# Nanobody substitutions against an Alteromonas Fe-S metabolism associated domain-containing protein

The target sequence: MTENNNFPPIANELAKAKGWDEFTRTLMLAGKRLTPLDESLRDEHSAVPGCESPVWLFNKDGHFEGYSPSKIIRGVLAVLLEKANSLAPQERIQFDFEQYLQVCQLDRYLSQSRGNGIKAVIKRLQTDD

The starting nanobody: EVQLVESGGGLVQAGGSLRLFCAASGFTVSDYIMAWLRQAPGKRREWVALISPNGNTHYAKSVKDRFTISRDNAKNTVSLQMNSLKPEDTAIYFCAKVDLDHPDLVASWGQGTQVTVSS

Structure prediction before any mutation:
């Protein structure tokens, strides 16, 4: 019996967090653990337009890497990339990442100015390579 | 075996209220994200409300402040209180066990319960 209830680790931690402070801390810690996209790859092609803080996203041979100086945005990236990198390309292109964020209690970042950048990240995750 | 059985649907006039119930067996509802979804004729299924293990809730914008999701851990049930109903709330309502690893985010569905709101 393996993996039947094995939710993505970050999403699972967020679902169990008690209160806004623990939830936000969990999100920011997830972002801190995200391997940052190498600075040499942060260019006009990897840049994601949108909000006050820069966001970069790069598809490295089927594996996405990203970065943002914003601790909160980096946390949301960690949630998105953990899921995106678990999917085959055909599944990823069809996956409803906006619904995934809503189920993960991260929908507020879809509707704020930073959320506009997150929608652009999602669009790239749903685009082929 | 996981089973979800919805009840409480019916015909109601606009402005009225209904309470839907979801009886779950084969798993403990407080261990999972539980949701209500609905599907109106000719439309895509949409997420209405969800409740996480930590007790946090989330609602679609169209139902916020009118609908309330809750659960009763002793009875292993999830409920949806629907107030100020509108004709556009007419749909089949489904209870769902969320699975974040599933492509559709849902491991199991109930059969659904019809809610019809007359003008």
């Amino acid at each position: 019996m393996t993996e039947n209830n094995n939710f993505p680790p970050i999403a699972n931690e967020l679902a169990k967090a008690k209160g806004w402070d623990e939830f936000t801390r969990t999100l920011m810690l997830a972002g801190k653990r995200l391997t940052p996209l190498d600075e040499s790859l942060r260019d006009e092609h990897s840049a994601v337009p949108g909000c006050e803080s820069p966001v970069w996203l790069f598809n490295k041979d089927g594996h996405f890497e990203g970065y943002s100086p914003s601790k909160i945005i980096r946390g949301v990236l960690a949630v998105l990339l953990e899921k995106a990198n678990s999917l085959a390309p055909q599944e990823r292109i069809q996956f409803d990442f906006e619904q995934y964020l809503q189920v993960c209690q991260l929908d507020r970042y879809l509707s704020q100015s930073r959320g506009n950048g997150i929608k652009a990240v999602i669009k790239r995750l749903q685009t082929d390579d | 075996e996981v089973q979800l059985v919805e009840s409480g649907g019916g015909l109601v006039q606009a402005g009225g209220s209904l309470r839907l119930f979801c009886a779950a067996s084969g798993f403990t509802v407080s261990d999972y994200i539980m949701a209500w979804l609905r599907q109106a004729p000719g439309k895509r299924r949409e997420w209405v409300a969800l409740i996480s293990p930590n007790g946090n809730t989330h609602y679609a914008k169209s139902v916020k402040d009118r609908f309330t999701i809750s659960r009763d851990n002793a009875k292993n049930t999830v409920s949806l209180q629907m107030n100020s109903l509108k004709p556009e709330d007419t749909a089949i309502y489904f209870c769902a066990k969320v699975d974040l690893d599933h492509p559709d985010l849902v491991a199991s569905w109930g059969q659904g319960t019809q809610v019809t709101v007359s003008s």

The site on this Fe-S metabolism associated domain-containing protein combined helices and loops. The binder's CDR2 lay against target A15 to A17 and Q105, while CDR3 reached target P8, A11, F95 and Y100. Numbering ran sequentially along each chain, without an antibody scheme.

All structures and binding effects were computed, and none was measured. Each candidate was built on the template, meaning the best design up to that point, and compared with it.

## H58S and D101A

The first candidate combined H58S in CDR2 with D101A in CDR3, and a large predicted gain made it the template. Binder H58 had hydrogen-bonded to target D107, whereas serine bonded to target Q102. Binder A101 stayed against target N6 and added a backbone hydrogen bond to target K83, although binder Y32 left target F7. Shedding a charge may have helped CDR3 settle, but neither substitution could be credited alone.

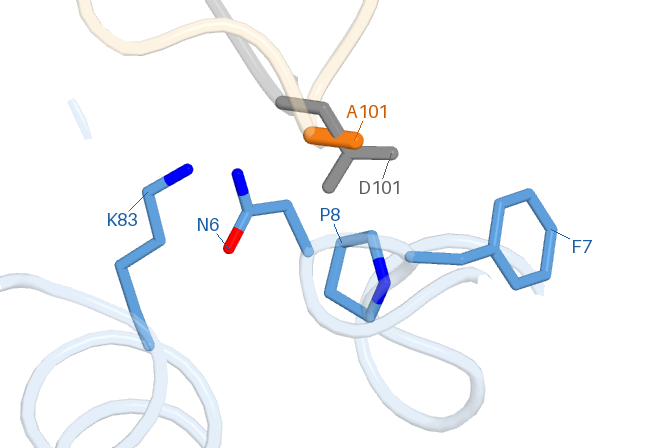
D101A beside target N6, F7, P8 and K83, with the old side chain gray, the new one orange and target residues blue. Only one of the repeated predictions is pictured each time, with dashes for its possible hydrogen bonds; a bond that most other predictions lack is treated as absent in the text.

## P53F and A101T

Together, P53F and A101T were predicted to be very harmful, and the template stayed. In CDR2, phenylalanine kept proline's contact with target A15 and reached K16, but neighbouring binder N54 lost its backbone-to-backbone bond with target A15. Threonine only grazed target N6 and K83, without alanine's hydrogen bond. Extra bulk may have displaced either loop, or both.

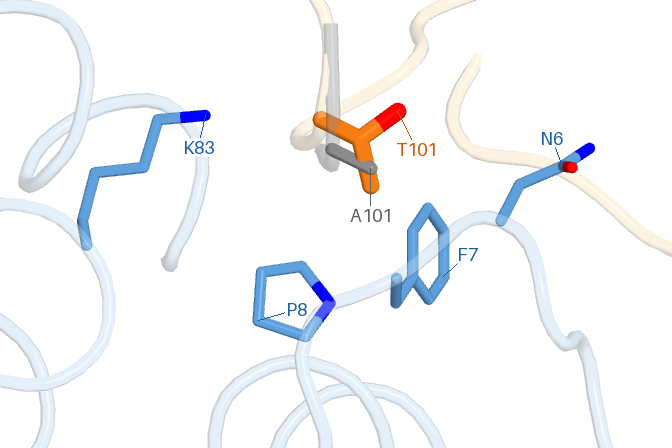
A101T with target N6, F7, P8 and K83.

## L105Q

L105Q brought a large predicted loss and was dropped. This CDR3 leucine had rested against the aromatic rings of target F95 and Y100. The candidate could not be placed reliably, so its new contacts were unknown, though a polar amide plausibly made a poor partner for so greasy a patch.

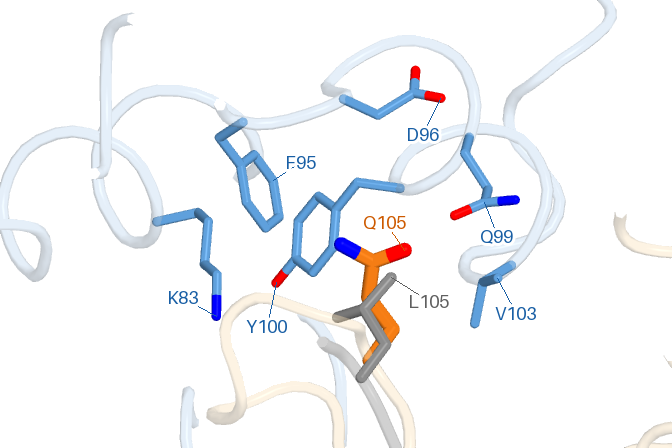
L105Q among target K83, F95, Q99, Y100 and V103.

## P103V

P103V, also in CDR3, was predicted to be helpful and joined the template. Proline had skimmed target E91 and F95, and valine merely brushed F95, so the contacts did not explain the gain. Perhaps releasing proline's backbone constraint suited the loop. Both chains now had a V103.

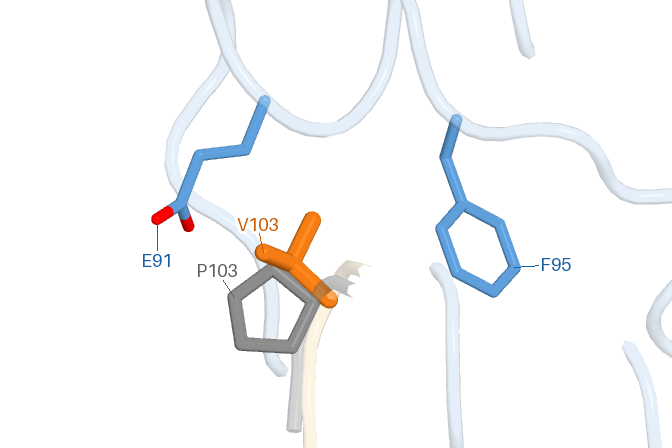
Binder P103V near target E91 and F95.

## L100W and L105I

Pairing L100W with L105I in CDR3 produced a large predicted loss, and neither was kept. Tryptophan retained most of leucine's partners, adding target F7 and C104 while losing N12, and isoleucine added target V103. However, binder A101 lost its hold on target F7 and K83, and binder N54 its bond to target Q105. The reshaped side chains may have gained contact at their neighbours' expense.

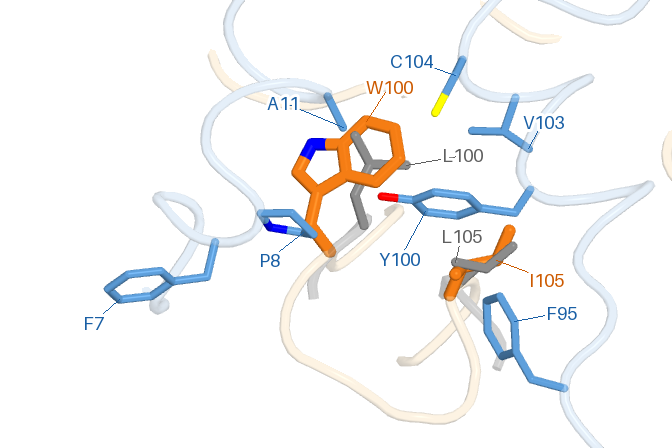
L100W and L105I with target F7, P8, A11, F95, Y100, V103 and C104.

## L105P

The candidate carrying L105P was set aside, as the substitution was predicted to be very harmful. Proline still met target F95 and Y100 but no longer reached Q99. Farther away, binder I33 lost target V103, and binder framework residue W47 lost target Q99 and V103. A short, rigid residue here seemed to loosen the fit along that whole target helix.

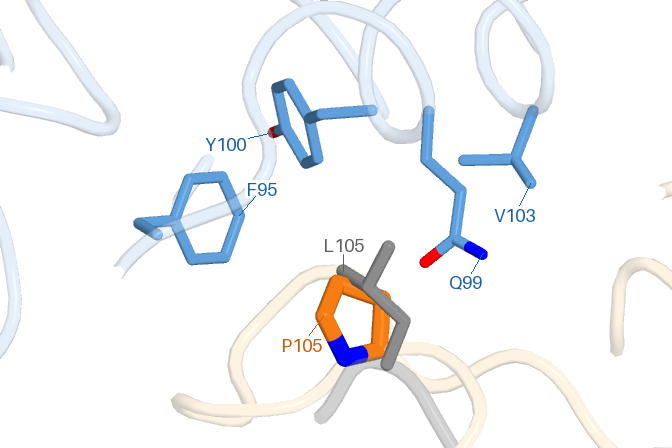
L105P beside target F95, Q99, Y100 and V103.

## P53L and N56S

Two CDR2 substitutions, P53L and N56S, gave a predicted loss and left the template unchanged. Proline had sat against target A15, while leucine made only glancing contact with A15 and K16. Asparagine's hydrogen bond to target Q105 gave way to a faint touch from serine. Binder I33 also lost target A15, and binder N54 lost bonds to target A15 and Q105, suggesting a less well seated loop.

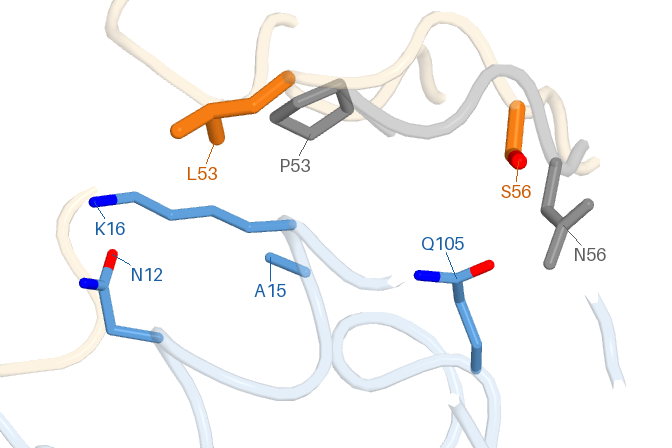
P53L and N56S with target N12, A15, K16 and Q105.

## L100F

On its own, L100F was predicted to be harmful and was not adopted. Phenylalanine preserved leucine's contacts, including the backbone bond to target K83, and added target C104. Over in CDR2, though, binder N54 lost its backbone-to-backbone bond with target A15, and binder N56 eased away from target Q105. As with the tryptophan candidate, an aromatic ring here may have strained the fit elsewhere.

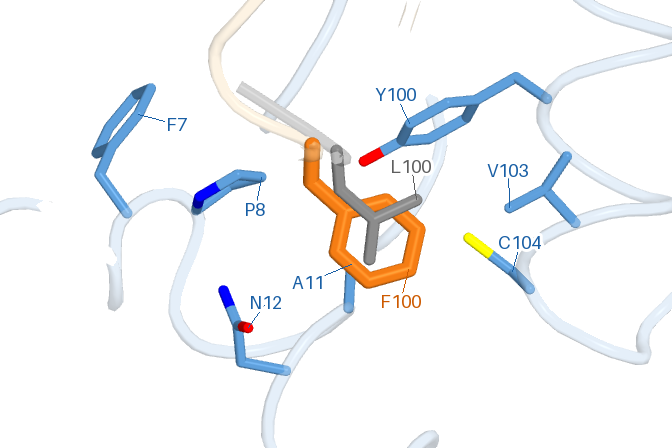
L100F among target P8, A11, N12, Y100, V103 and C104.

## P53I and V103M

A large predicted loss followed from P53I with binder V103M, so both were discarded. Isoleucine touched target K16 as well as A15, and methionine spread across target L87, E91 and F95, where valine had hardly reached. Binder S52 gained a bond to the backbone of target A15, but binder N54 and N56 lost interactions with target Q105, and binder L100 left target N12. Those losses may have outweighed the added surface, with either substitution responsible.

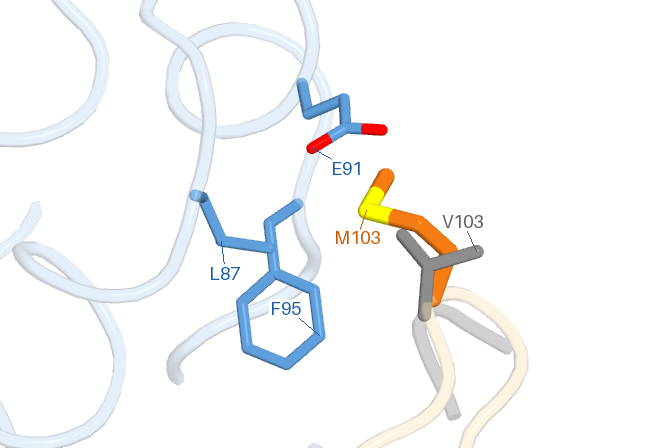
Binder V103M beside target L87, E91 and F95.

## N56S

Tried alone, N56S gave a predicted loss, and asparagine stayed. Serine both touched and hydrogen-bonded to target Q105, as asparagine had, and only the distant contact between binder A101 and target F7 disappeared. The local contacts offered no clear explanation. The result did suggest that N56S could account for the earlier loss without help from P53L.

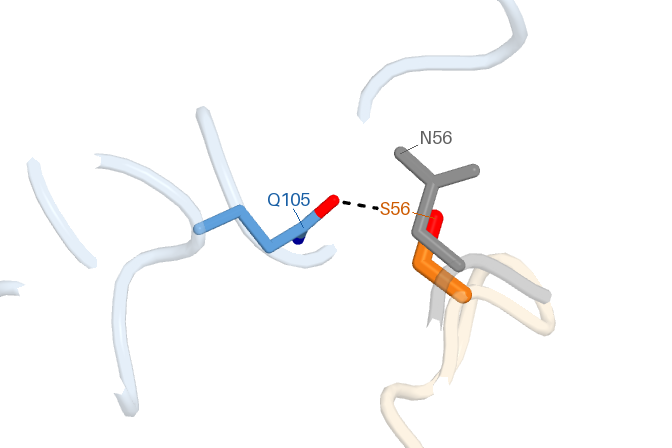
N56S next to target Q105.

## N54Q

N54Q was predicted to be very harmful and went no further. This CDR2 asparagine had hydrogen-bonded to the backbone of target L14, A15 and A17, near the end of a helix, and to target Q105. Glutamine gave up those bonds and lay against target K16 and K18, while binder S52 lost its own bond to target Q105. One extra methylene apparently made the side chain too long for this space.

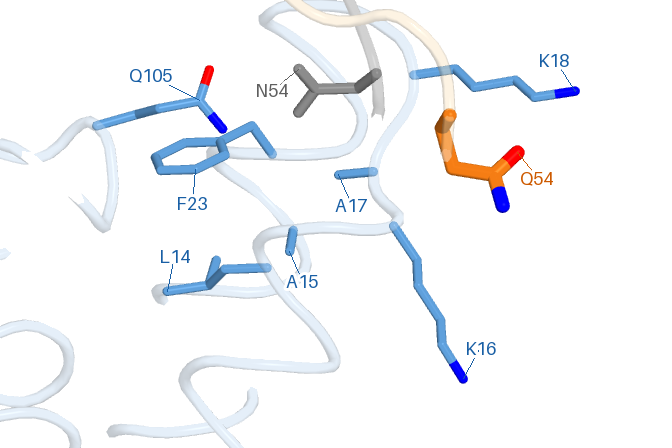
N54Q with target L14 to K18, F23 and Q105.

## I33Y and S58P

Combining I33Y in CDR1 with S58P in CDR2 led to a large predicted loss, and the template stood. Tyrosine met target A15 and V103, just as isoleucine had. Serine had been only lightly in touch with target Q102 and D107, and proline was similarly marginal at Q105. Binder S52 lost its bond to target Q105, and binder P53 and N54 lost interactions with target A15, despite a new N54 bond to target K16. Either tyrosine's bulk or proline's rigidity could have moved CDR2.

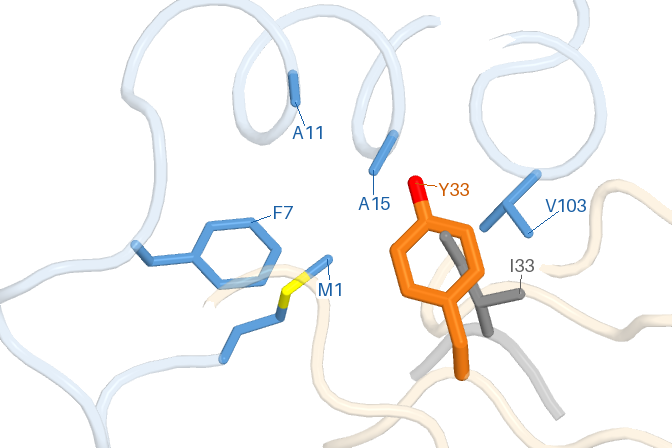
I33Y among target M1, F7, A11, A15 and V103.

## N54G

N54G yielded a predicted gain and entered the template. Glycine surrendered asparagine's side-chain bonds but kept the backbone-to-backbone bond with target A15. Its binder neighbours exchanged hydrogen bonds to target Q105 for bonds to the target backbone, S52 at A15 and N56 at G19. Removing the side chain may have let the loop nestle closer, whereas lengthening it to glutamine had disrupted the fit.

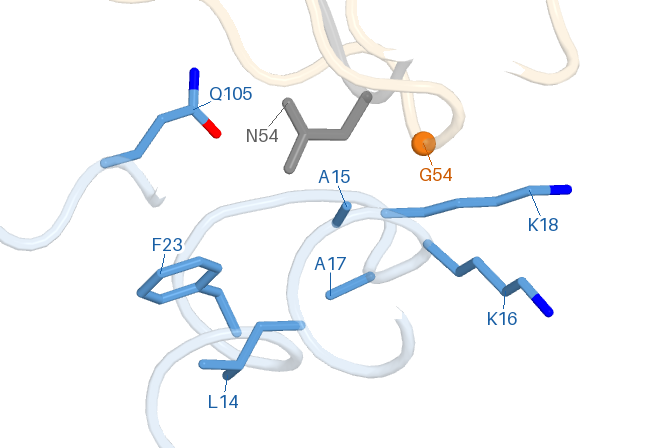
N54G with target L14 to K18, F23 and Q105.

## N56Y and V103Y

Two binder tyrosines, N56Y and V103Y, were jointly predicted to be very harmful and were not retained. Binder N56 had bonded to the backbone of target A17 and G19 and rested on G19 and W20. Tyrosine instead lay against target Q105 and bonded to D107. Binder Y103 made fuller contact with target F95, but the pose shifted, and binder S52 and G54 lost their bonds to target A15. Losing that grip on the backbone was a likely cost.

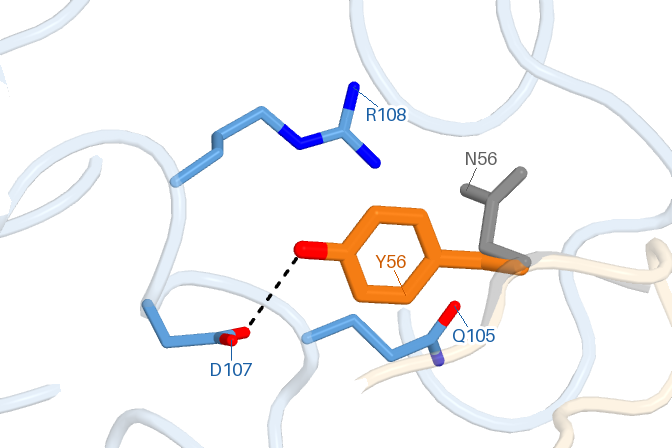
N56Y near target Q105, D107 and R108, with the old binder laid onto the new pose.

## K97R

K97R in CDR3 was predicted to be harmless but offered no advantage, so lysine remained. Lysine had formed a salt bridge with target E3, while arginine found no stable partner. That bridge, close to the target's N-terminus, probably contributed little.

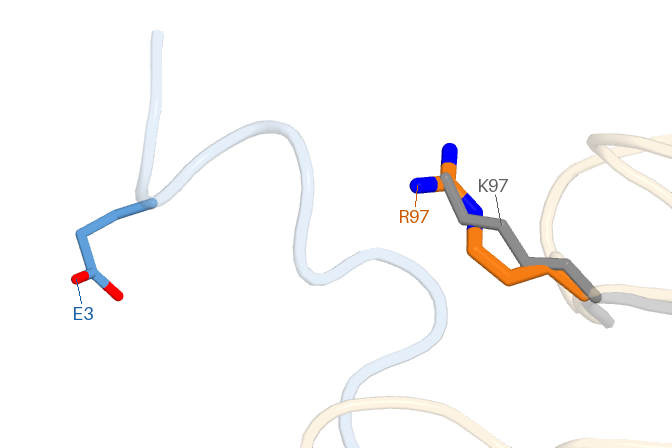
K97R beside target E3.

## N54G, H58S, D101A and P103V together

The best design overall carried these four substitutions. Its interface was modelled with confidence, and it showed a large predicted gain over the start.

Its sequence: EVQLVESGGGLVQAGGSLRLFCAASGFTVSDYIMAWLRQAPGKRREWVALISPGGNTSYAKSVKDRFTISRDNAKNTVSLQMNSLKPEDTAIYFCAKVDLAHVDLVASWGQGTQVTVSS

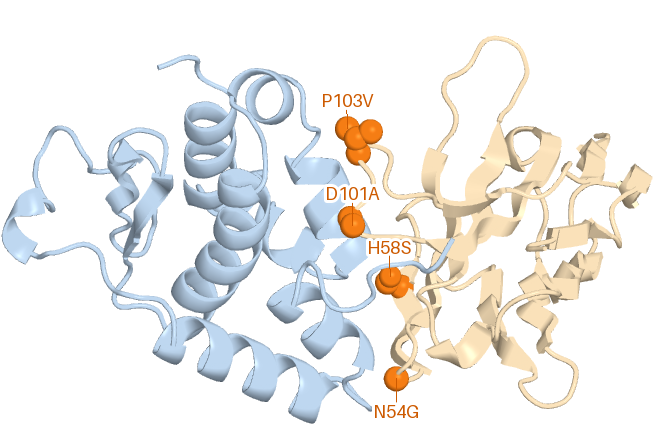
The whole final complex, with the target pale blue, the binder pale orange and side chains that differ from the start as orange spheres.

## What the target wanted from a binder

In CDR3, the predictions favored leucine at binder position 100, against target P8, A11, Y100 and V103, and at position 105, against target F95, Q99 and Y100. They disfavored aromatic bulk at the first, and glutamine or proline at the second. Binder I33, W47 and L50 supplied further nonpolar contact, and valine beat proline at binder position 103 while scarcely touching the target. Binder A101, whose backbone bonded to target K83, and binder S58 were favored as a pair of small residues.

In CDR2, the predictions favored a compact loop bonded to the target backbone from A15 to G19, using binder S52, G54 and N56. Glutamine at binder position 54 and serine at 56 were choices to avoid. Binder P53 was safest left alone, although it was only ever replaced alongside another substitution. Across the site, larger side chains often added contacts while hydrogen bonds vanished elsewhere, and the predictions favored the modest side chains that let both loops stay seated.